Side-chain changes in a nanobody modelled against a carrier domain-containing protein

The target is a carrier domain-containing protein from Micromonosporaceae.

Target sequence: MQATFAAVAERISVTSGVAVDRLRPETTLKELALDSFLLVEMAVDLQEEFDAIFTQEDLHRVSTVGDLVELLNTTQAADVRARSAANHG

Starting nanobody, numbered sequentially along the chain: QVQLVESGGGLVQAGGSLRLSCTASGRTPNIPNGAWFRQAPGKEREFLATVVSDDSLKYYMDSVKGRFTISRDKGKNTVYLQMDSLKPEDTAVYYCTASQKYSRGDRYWGQGTQVTVSS

Predicted starting complex, target first:
């Protein structure tokens, strides 16, 4: 299932308390005042919601909400599995 | 109900090692993610590390990175925390927590296990 900015922004709004209409793709995660635990919990919840697979290093490179949406979409478990099967050639 | 049981705590000298275990039992034995926290007397609960089930995403706070290792055995419904190079400031009650995949409704906490590091 693809992640959209709207869906991710709704999740961030619930976790951070920031109104969804104040969130933009350029909004940084630091601006949201999320500590490391809240960020990780949100990331884990999003991975489960969108069936995404990414590493701590991947997450560490995320600066903005837009980056997070992109990470979720580029790490879809179905795509990762498909690439692994293709490499067995 | 799901119960989380921590074990492996105890008294150890500085520089020593301990391995904590957190095993889920009850109606939902599958642990899709797991995390460790600690709380020293008079301090706020501190997040330490987490692991996510499918890709073993592991996140460590800087205070423990390189010294602590989180891991998971899905077949045993167990999350581990290997603690090396222990320091007196690591003295705390260590808690594990987990939540069910897809529900996000319930988060389970263990009762905690005491770790005491003497100088």
């Amino acid at each position: 299932m693809q992640a959209t900015f709207a869906a991710v922004a709704e999740r961030i709004s619930v976790t951070s308390g920031v109104a969804v209409d104040r969130l933009r793709p350029e909004t940084t995660l630091k601006e949201l005042a999320l500590d490391s635990f809240l960020l990780v919990e949100m990331a884990v919840d999003l991975q489960e919601e969108f069936d995404a697979i990414f590493t701590q290093e991947d997450l560490h490179r995320v600066s903005t909400v837009g980056d997070l949406v992109e990470l979720l979409n580029t790490t879809q478990a179905a795509d990762v599995r498909a690439r692994s099967a293709a490499n067995h050639g | 109900q799901v119960q989380l049981v921590e074990s492996g705590g105890g008294l150890v000298q500085a520089g020593g090692s301990l391995r904590l275990s957190c095993t889920a039992s009850g109606r939902t034995p599958n642990i899709p993610n797991g995390a460790w926290f600690r709380q020293a007397p008079g301090k706020e609960r501190e997040f330490l590390a987490t692991v996510v089930s499918d890709d073993s995403l592991k996140y460590y706070m800087d205070s423990v990175k390189g010294r602590f290792t989180i891991s998971r055995d899905k077949g045993k419904n167990t999350v581990y925390l290997q603690m090396d190079s222990l320091k007196p400031e690591d003295t705390a009650v260590y808690y594990c927590t987990a939540s069910q995949k897809y529900s996000r409704g319930d988060r389970y906490w263990g009762q905690g296990t005491q770790v005491t590091v003497s100088s």

All structures and binding outcomes here are computed rather than measured.

Trial 1. There is reason to expect that changing the binder's asparagine 33 to threonine, in CDR1, makes binding neither stronger nor weaker. Asn33 packs against target Val44, whereas threonine holds no steady contact. Binder Tyr59 gains a hydrogen bond to target Gln47, possibly offsetting the loss. The starting design remains the running best.

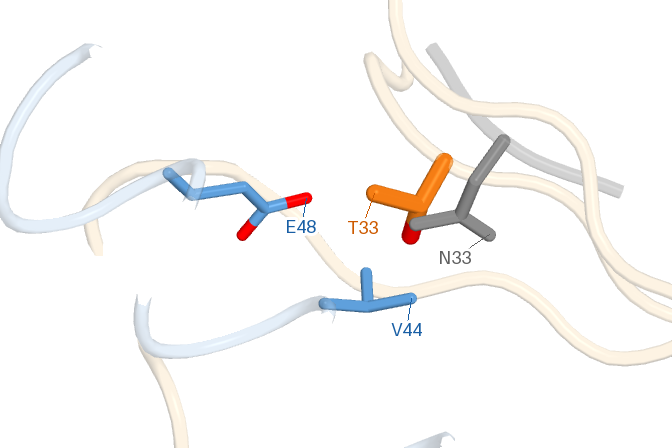
Asparagine 33 to threonine, with the old side chain gray, the new one orange, and target Val44 and Glu48 blue. In every panel, a dashed line is a polar contact in that particular model; only those that persist from model to model count as bonds in the text.

Trial 2. The binder carrying asparagine 33 to leucine matches the running best in predicted binding. Leucine trades target Val44 for Phe37 and Glu41 on the same helix. Neither replacement matters much, suggesting a tolerant position, and Asn33 stays.

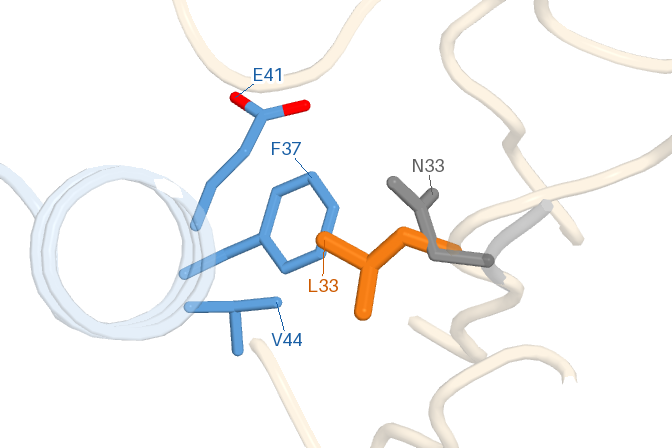
Asparagine 33 to leucine near target Phe37, Glu41 and Val44, with the old binder laid onto the new pose.

Trial 3. With leucine 57 changed to phenylalanine in CDR2, predicted binding is greatly enhanced. Leucine rests on target Thr55 and Gln56, while the ring spans helical Val44 and Gln47 and loop residues Phe54 and Thr55. Binder Tyr59 also gains packing on target Leu59 and His60, and binder Tyr102 on target Asp45. The broader nonpolar side chain probably fills the space between helix and loop better. This becomes the running best.

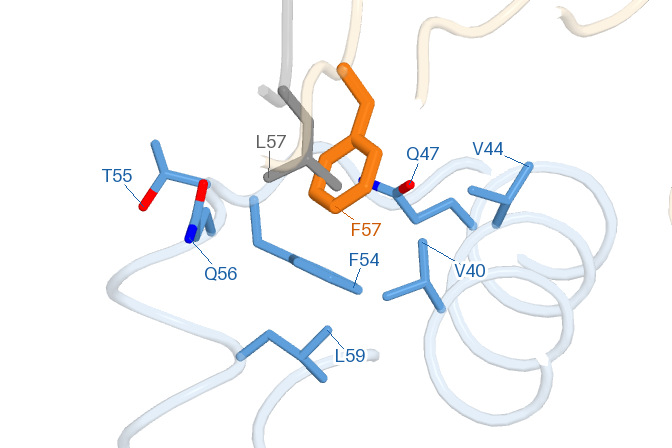
Leucine 57 to phenylalanine, with target Val44, Gln47, Phe54, Thr55 and Gln56.

Trial 4. Changing tyrosine 59 to asparagine in CDR2 is expected to make binding much weaker. Tyrosine lies against target Val40, Gln56, Leu59 and His60, and hydrogen-bonds to His60. The variant cannot be placed reliably on the target, plausibly because a short side chain cannot cover this surface. Tyr59 stays.

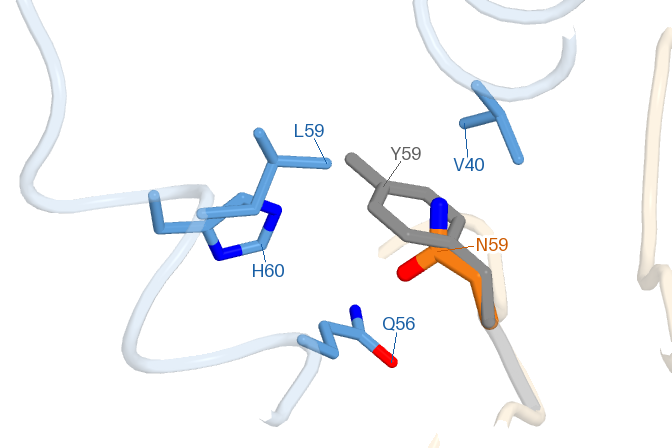
Tyrosine 59 to asparagine, laid onto the earlier design's pose, with target Val40, Gln56, Leu59 and His60.

Trial 5. The binder carrying tyrosine 102 to phenylalanine, in CDR3, outperforms the running best in predicted binding. Without its hydroxyl, the ring moves from target Asp45 to Glu41 and Val44, and binder Phe47 and Thr50 pick up packing on target Val40. A closer fit along this helix may explain the gain. The change is carried forward.

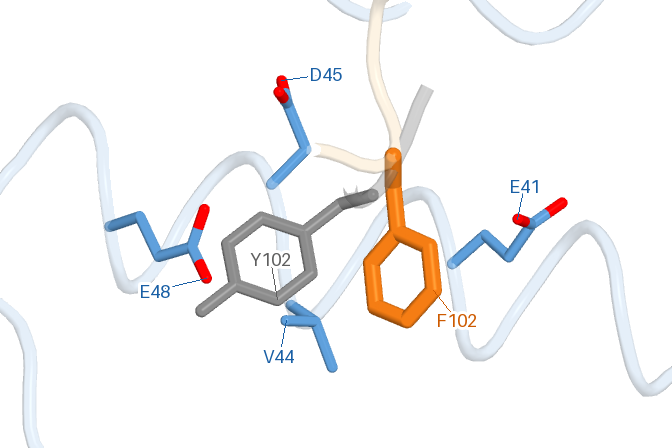
Tyrosine 102 to phenylalanine, with target Glu41, Val44, Asp45 and Glu48.

Trial 6. With serine 103 changed to threonine in CDR3, predicted binding is preserved. Serine only grazes target Asp45, whereas threonine packs against Thr15 and Asp45 and hydrogen-bonds to the latter. These added contacts do not explain the flat result, and Ser103 stays.

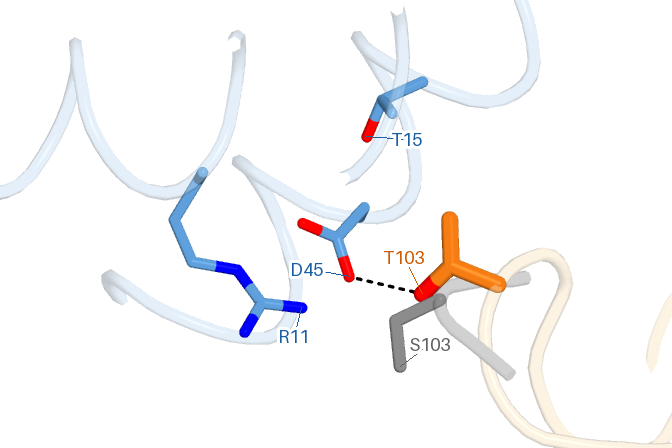
Serine 103 to threonine, with target Arg11, Thr15 and Asp45.

Trial 7. There is reason to expect that changing lysine 101 to arginine, in CDR3, leaves binding about the same. Lysine brushes target Glu48, while arginine sits near target Arg11. The like charges carry no evident cost, but the change is not kept.

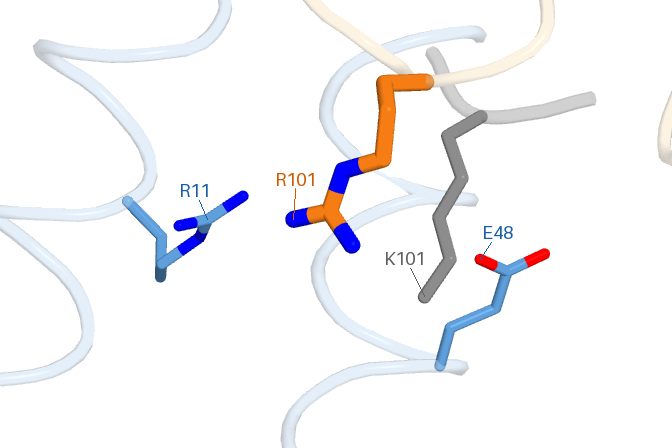
Lysine 101 to arginine, with target Arg11 and Glu48.

Trial 8. The binder carrying tyrosine 59 to aspartate falls far below the running best in predicted binding. As with asparagine, no dependable arrangement of the complex emerges. Since neutral and charged replacements both fare poorly, the likely cause is loss of the ring's reach across target Val40, Gln56, Leu59 and His60. Tyr59 stays.

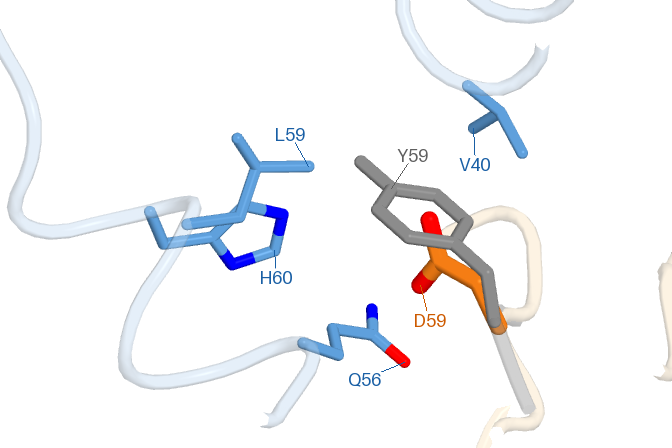
Tyrosine 59 to aspartate, laid onto the earlier design's pose, with target Val40, Gln56, Leu59 and His60.

Trial 9. With tyrosine 59 changed to valine, predicted binding is greatly diminished. Valine keeps target Val40 and Gln56 but loses Leu59 and His60, including the hydrogen bond. The salt bridge from binder Lys65 to target Glu57 also disappears. Nonpolar character alone appears insufficient without tyrosine's length, and the running best stands.

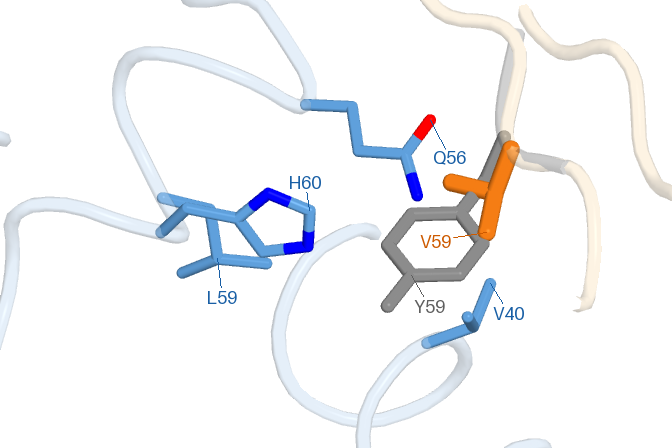
Tyrosine 59 to valine, with target Val40, Gln56, Leu59 and His60.

Trial 10. Changing phenylalanine 57 to tyrosine is expected to make binding much weaker. The ring keeps target Phe54 and Thr55 but leaves Val44 and Gln47, and binder Tyr59 loses both its packing and its hydrogen bond with target His60. The site may lack room or a polar partner for the added hydroxyl. Phe57 stays.

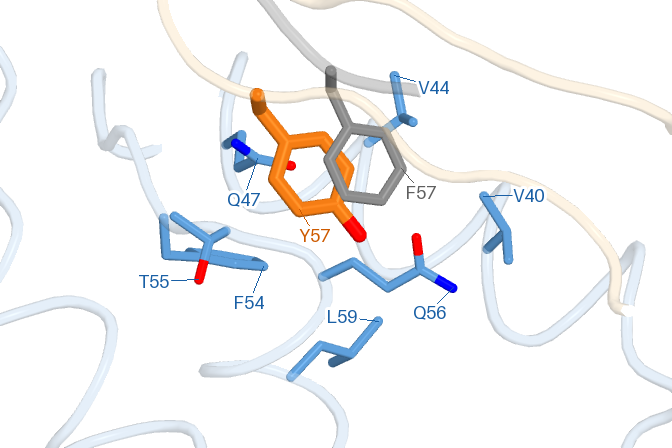
Phenylalanine 57 to tyrosine, with target Val44, Gln47, Phe54 and Thr55.

Trial 11. The binder with phenylalanine 57 returned to leucine performs far worse than the running best in predicted binding. Leucine makes only glancing contact with target Ala43, Val44, Gln47, Phe54, Thr55 and Gln56, and binder Tyr59 stops packing on target His60. This mirrors trial 3 and suggests that leucine underfills the site. Phe57 stays.

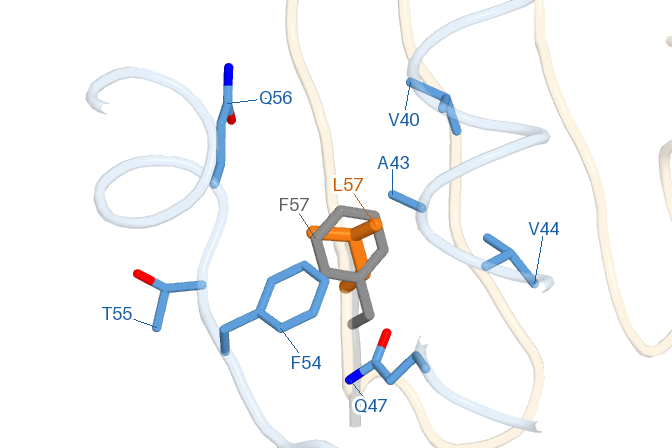
Phenylalanine 57 to leucine, with target Ala43, Val44, Gln47, Phe54, Thr55 and Gln56.

Trial 12. With valine 52 to serine and aspartate 54 to serine in CDR2, together with lysine 101 to arginine, predicted binding is diminished. Position 52 gives up packing on target Val44, and binder Ser52, Ser53 and the previously unengaged position 54 all hydrogen-bond to target Glu48. Position 101 shifts its faint contact from target Glu48 to Asp45. Binder Asn33 gains a hydrogen bond to target Asp45, while binder Phe47 leaves target Ser36. The new polar bonds may not repay the lost packing, although no single change can be blamed. None is kept.

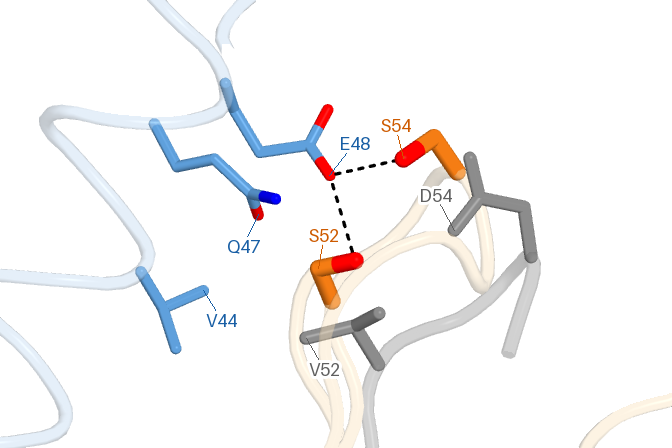
Valine 52 to serine and aspartate 54 to serine, with target Val44, Gln47 and Glu48.

Trial 13. There is reason to expect that changing phenylalanine 57 to serine makes binding much weaker. Hydrogen bonds to target Gln47 and the backbone of target Phe54 replace the ring's packing, and the binder shifts on the target. Binder Phe47 loses target Ser36, and binder Tyr59 loses packing on target Leu59 and His60. All three replacements at 57 loosen Tyr59, suggesting that phenylalanine helps seat it. Phe57 stays.

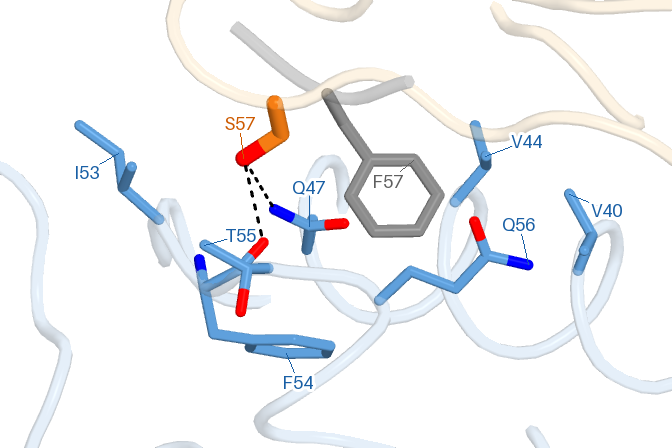
Phenylalanine 57 to serine, with target Val44, Gln47, Phe54 and Thr55.

Trial 14. The binder carrying valine 52 to asparagine, serine 56 to threonine and phenylalanine 102 to aspartate outperforms the running best in predicted binding. In CDR2, Asn52 still packs on target Val44, and Thr56 lightly meets target Ile53 as well as Phe54. Asp102 has no steady contact, giving up the ring's packing on target Glu41 and Val44. Binder Phe57 gains target Gln56, binder Lys101 now forms a salt bridge with target Glu48, and binder Phe47 loses target Val40. This mixed exchange does not clearly explain the gain or single out one change. All three are carried forward.

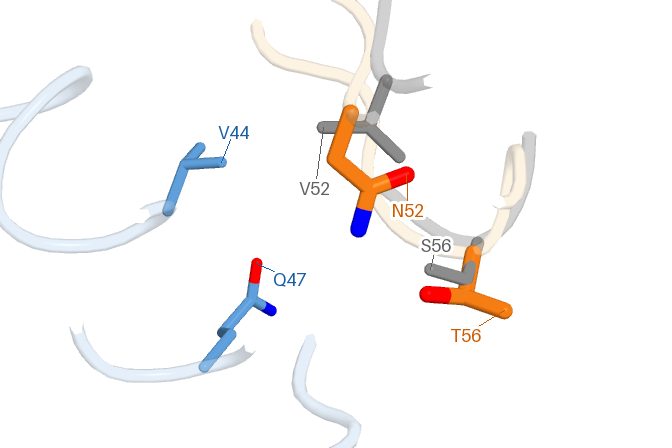
Valine 52 to asparagine and serine 56 to threonine, with target Val44 and Gln47.

Trial 15. With aspartate 54 to serine, lysine 58 to threonine and lysine 101 to arginine, predicted binding is preserved. Position 54 has no steady contact either way, and position 58, also in CDR2, still just brushes target Gln56. Arg101 retains the salt bridge to target Glu48 and adds packing there. The interface changes little, and the running best stands.

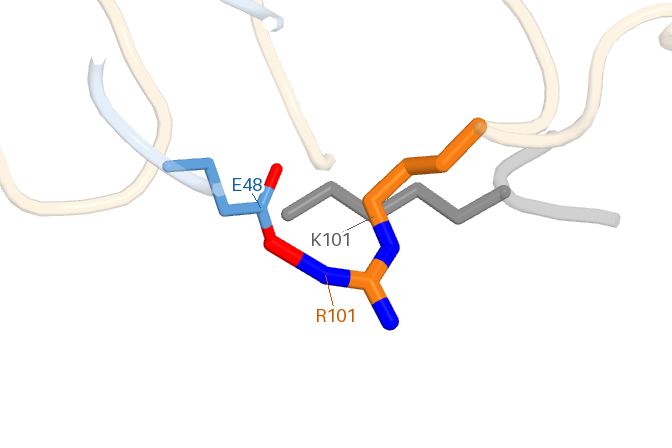
Lysine 101 to arginine, with target Glu48.

Trial 16. Changing lysine 101 to arginine alone, on the current running best, is expected to make binding neither stronger nor weaker. The salt bridge to target Glu48 gives way to a faint contact with target Glu41, suggesting that the bridge is dispensable. Lys101 stays.

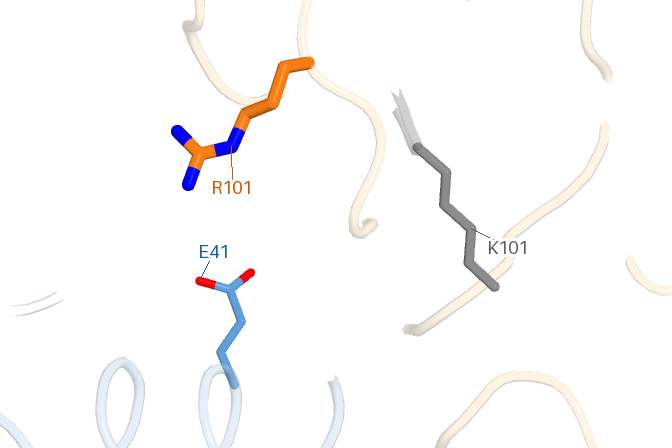
Lysine 101 to arginine near target Glu41, with the old binder laid onto the new pose.

The overall best is the design from trial 14, with a confidently modelled interface and far better predicted binding than the start. Relative to the start, it carries valine 52 to asparagine, serine 56 to threonine, leucine 57 to phenylalanine and tyrosine 102 to aspartate.

Final sequence: QVQLVESGGGLVQAGGSLRLSCTASGRTPNIPNGAWFRQAPGKEREFLATVNSDDTFKYYMDSVKGRFTISRDKGKNTVYLQMDSLKPEDTAVYYCTASQKDSRGDRYWGQGTQVTVSS

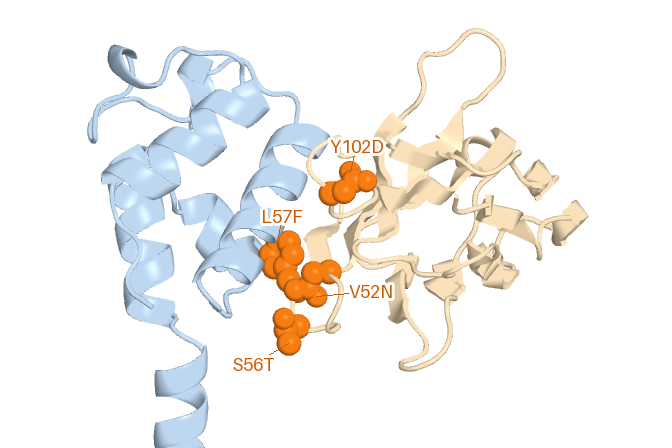
The whole final complex, with the target pale blue, the binder pale orange and side chains that differ from the start as orange spheres.

Against this target, the predictions favor two aromatic anchors in CDR2. Binder position 57 does best with phenylalanine, bridging target Val44 and Gln47 to Phe54, Thr55 and Gln56. Position 59 does best with tyrosine, covering target Val40, Gln56, Leu59 and His60 and hydrogen-bonding to His60.

Around these anchors, binder Ala35, Phe37, Phe47 and Met61 cover the target's Ser36 and Phe37 patch, while binder Thr50 and Asn52 pack on target Val40 and Val44, respectively. The backbone of binder Tyr60 hydrogen-bonds to target Gln56. Binder Lys65, Lys101 and Arg107 pair with target Glu57, Glu48 and Glu41, respectively, although the individual value of most of these contacts is untested. Binder positions 33, 101 and 103 tolerate the replacements tried, and position 102 need not be aromatic in the final combination.

The predictions argue against shrinking either anchor, adding a hydroxyl to the ring at 57, or trading packing around target Val44 for hydrogen bonds from small polar side chains.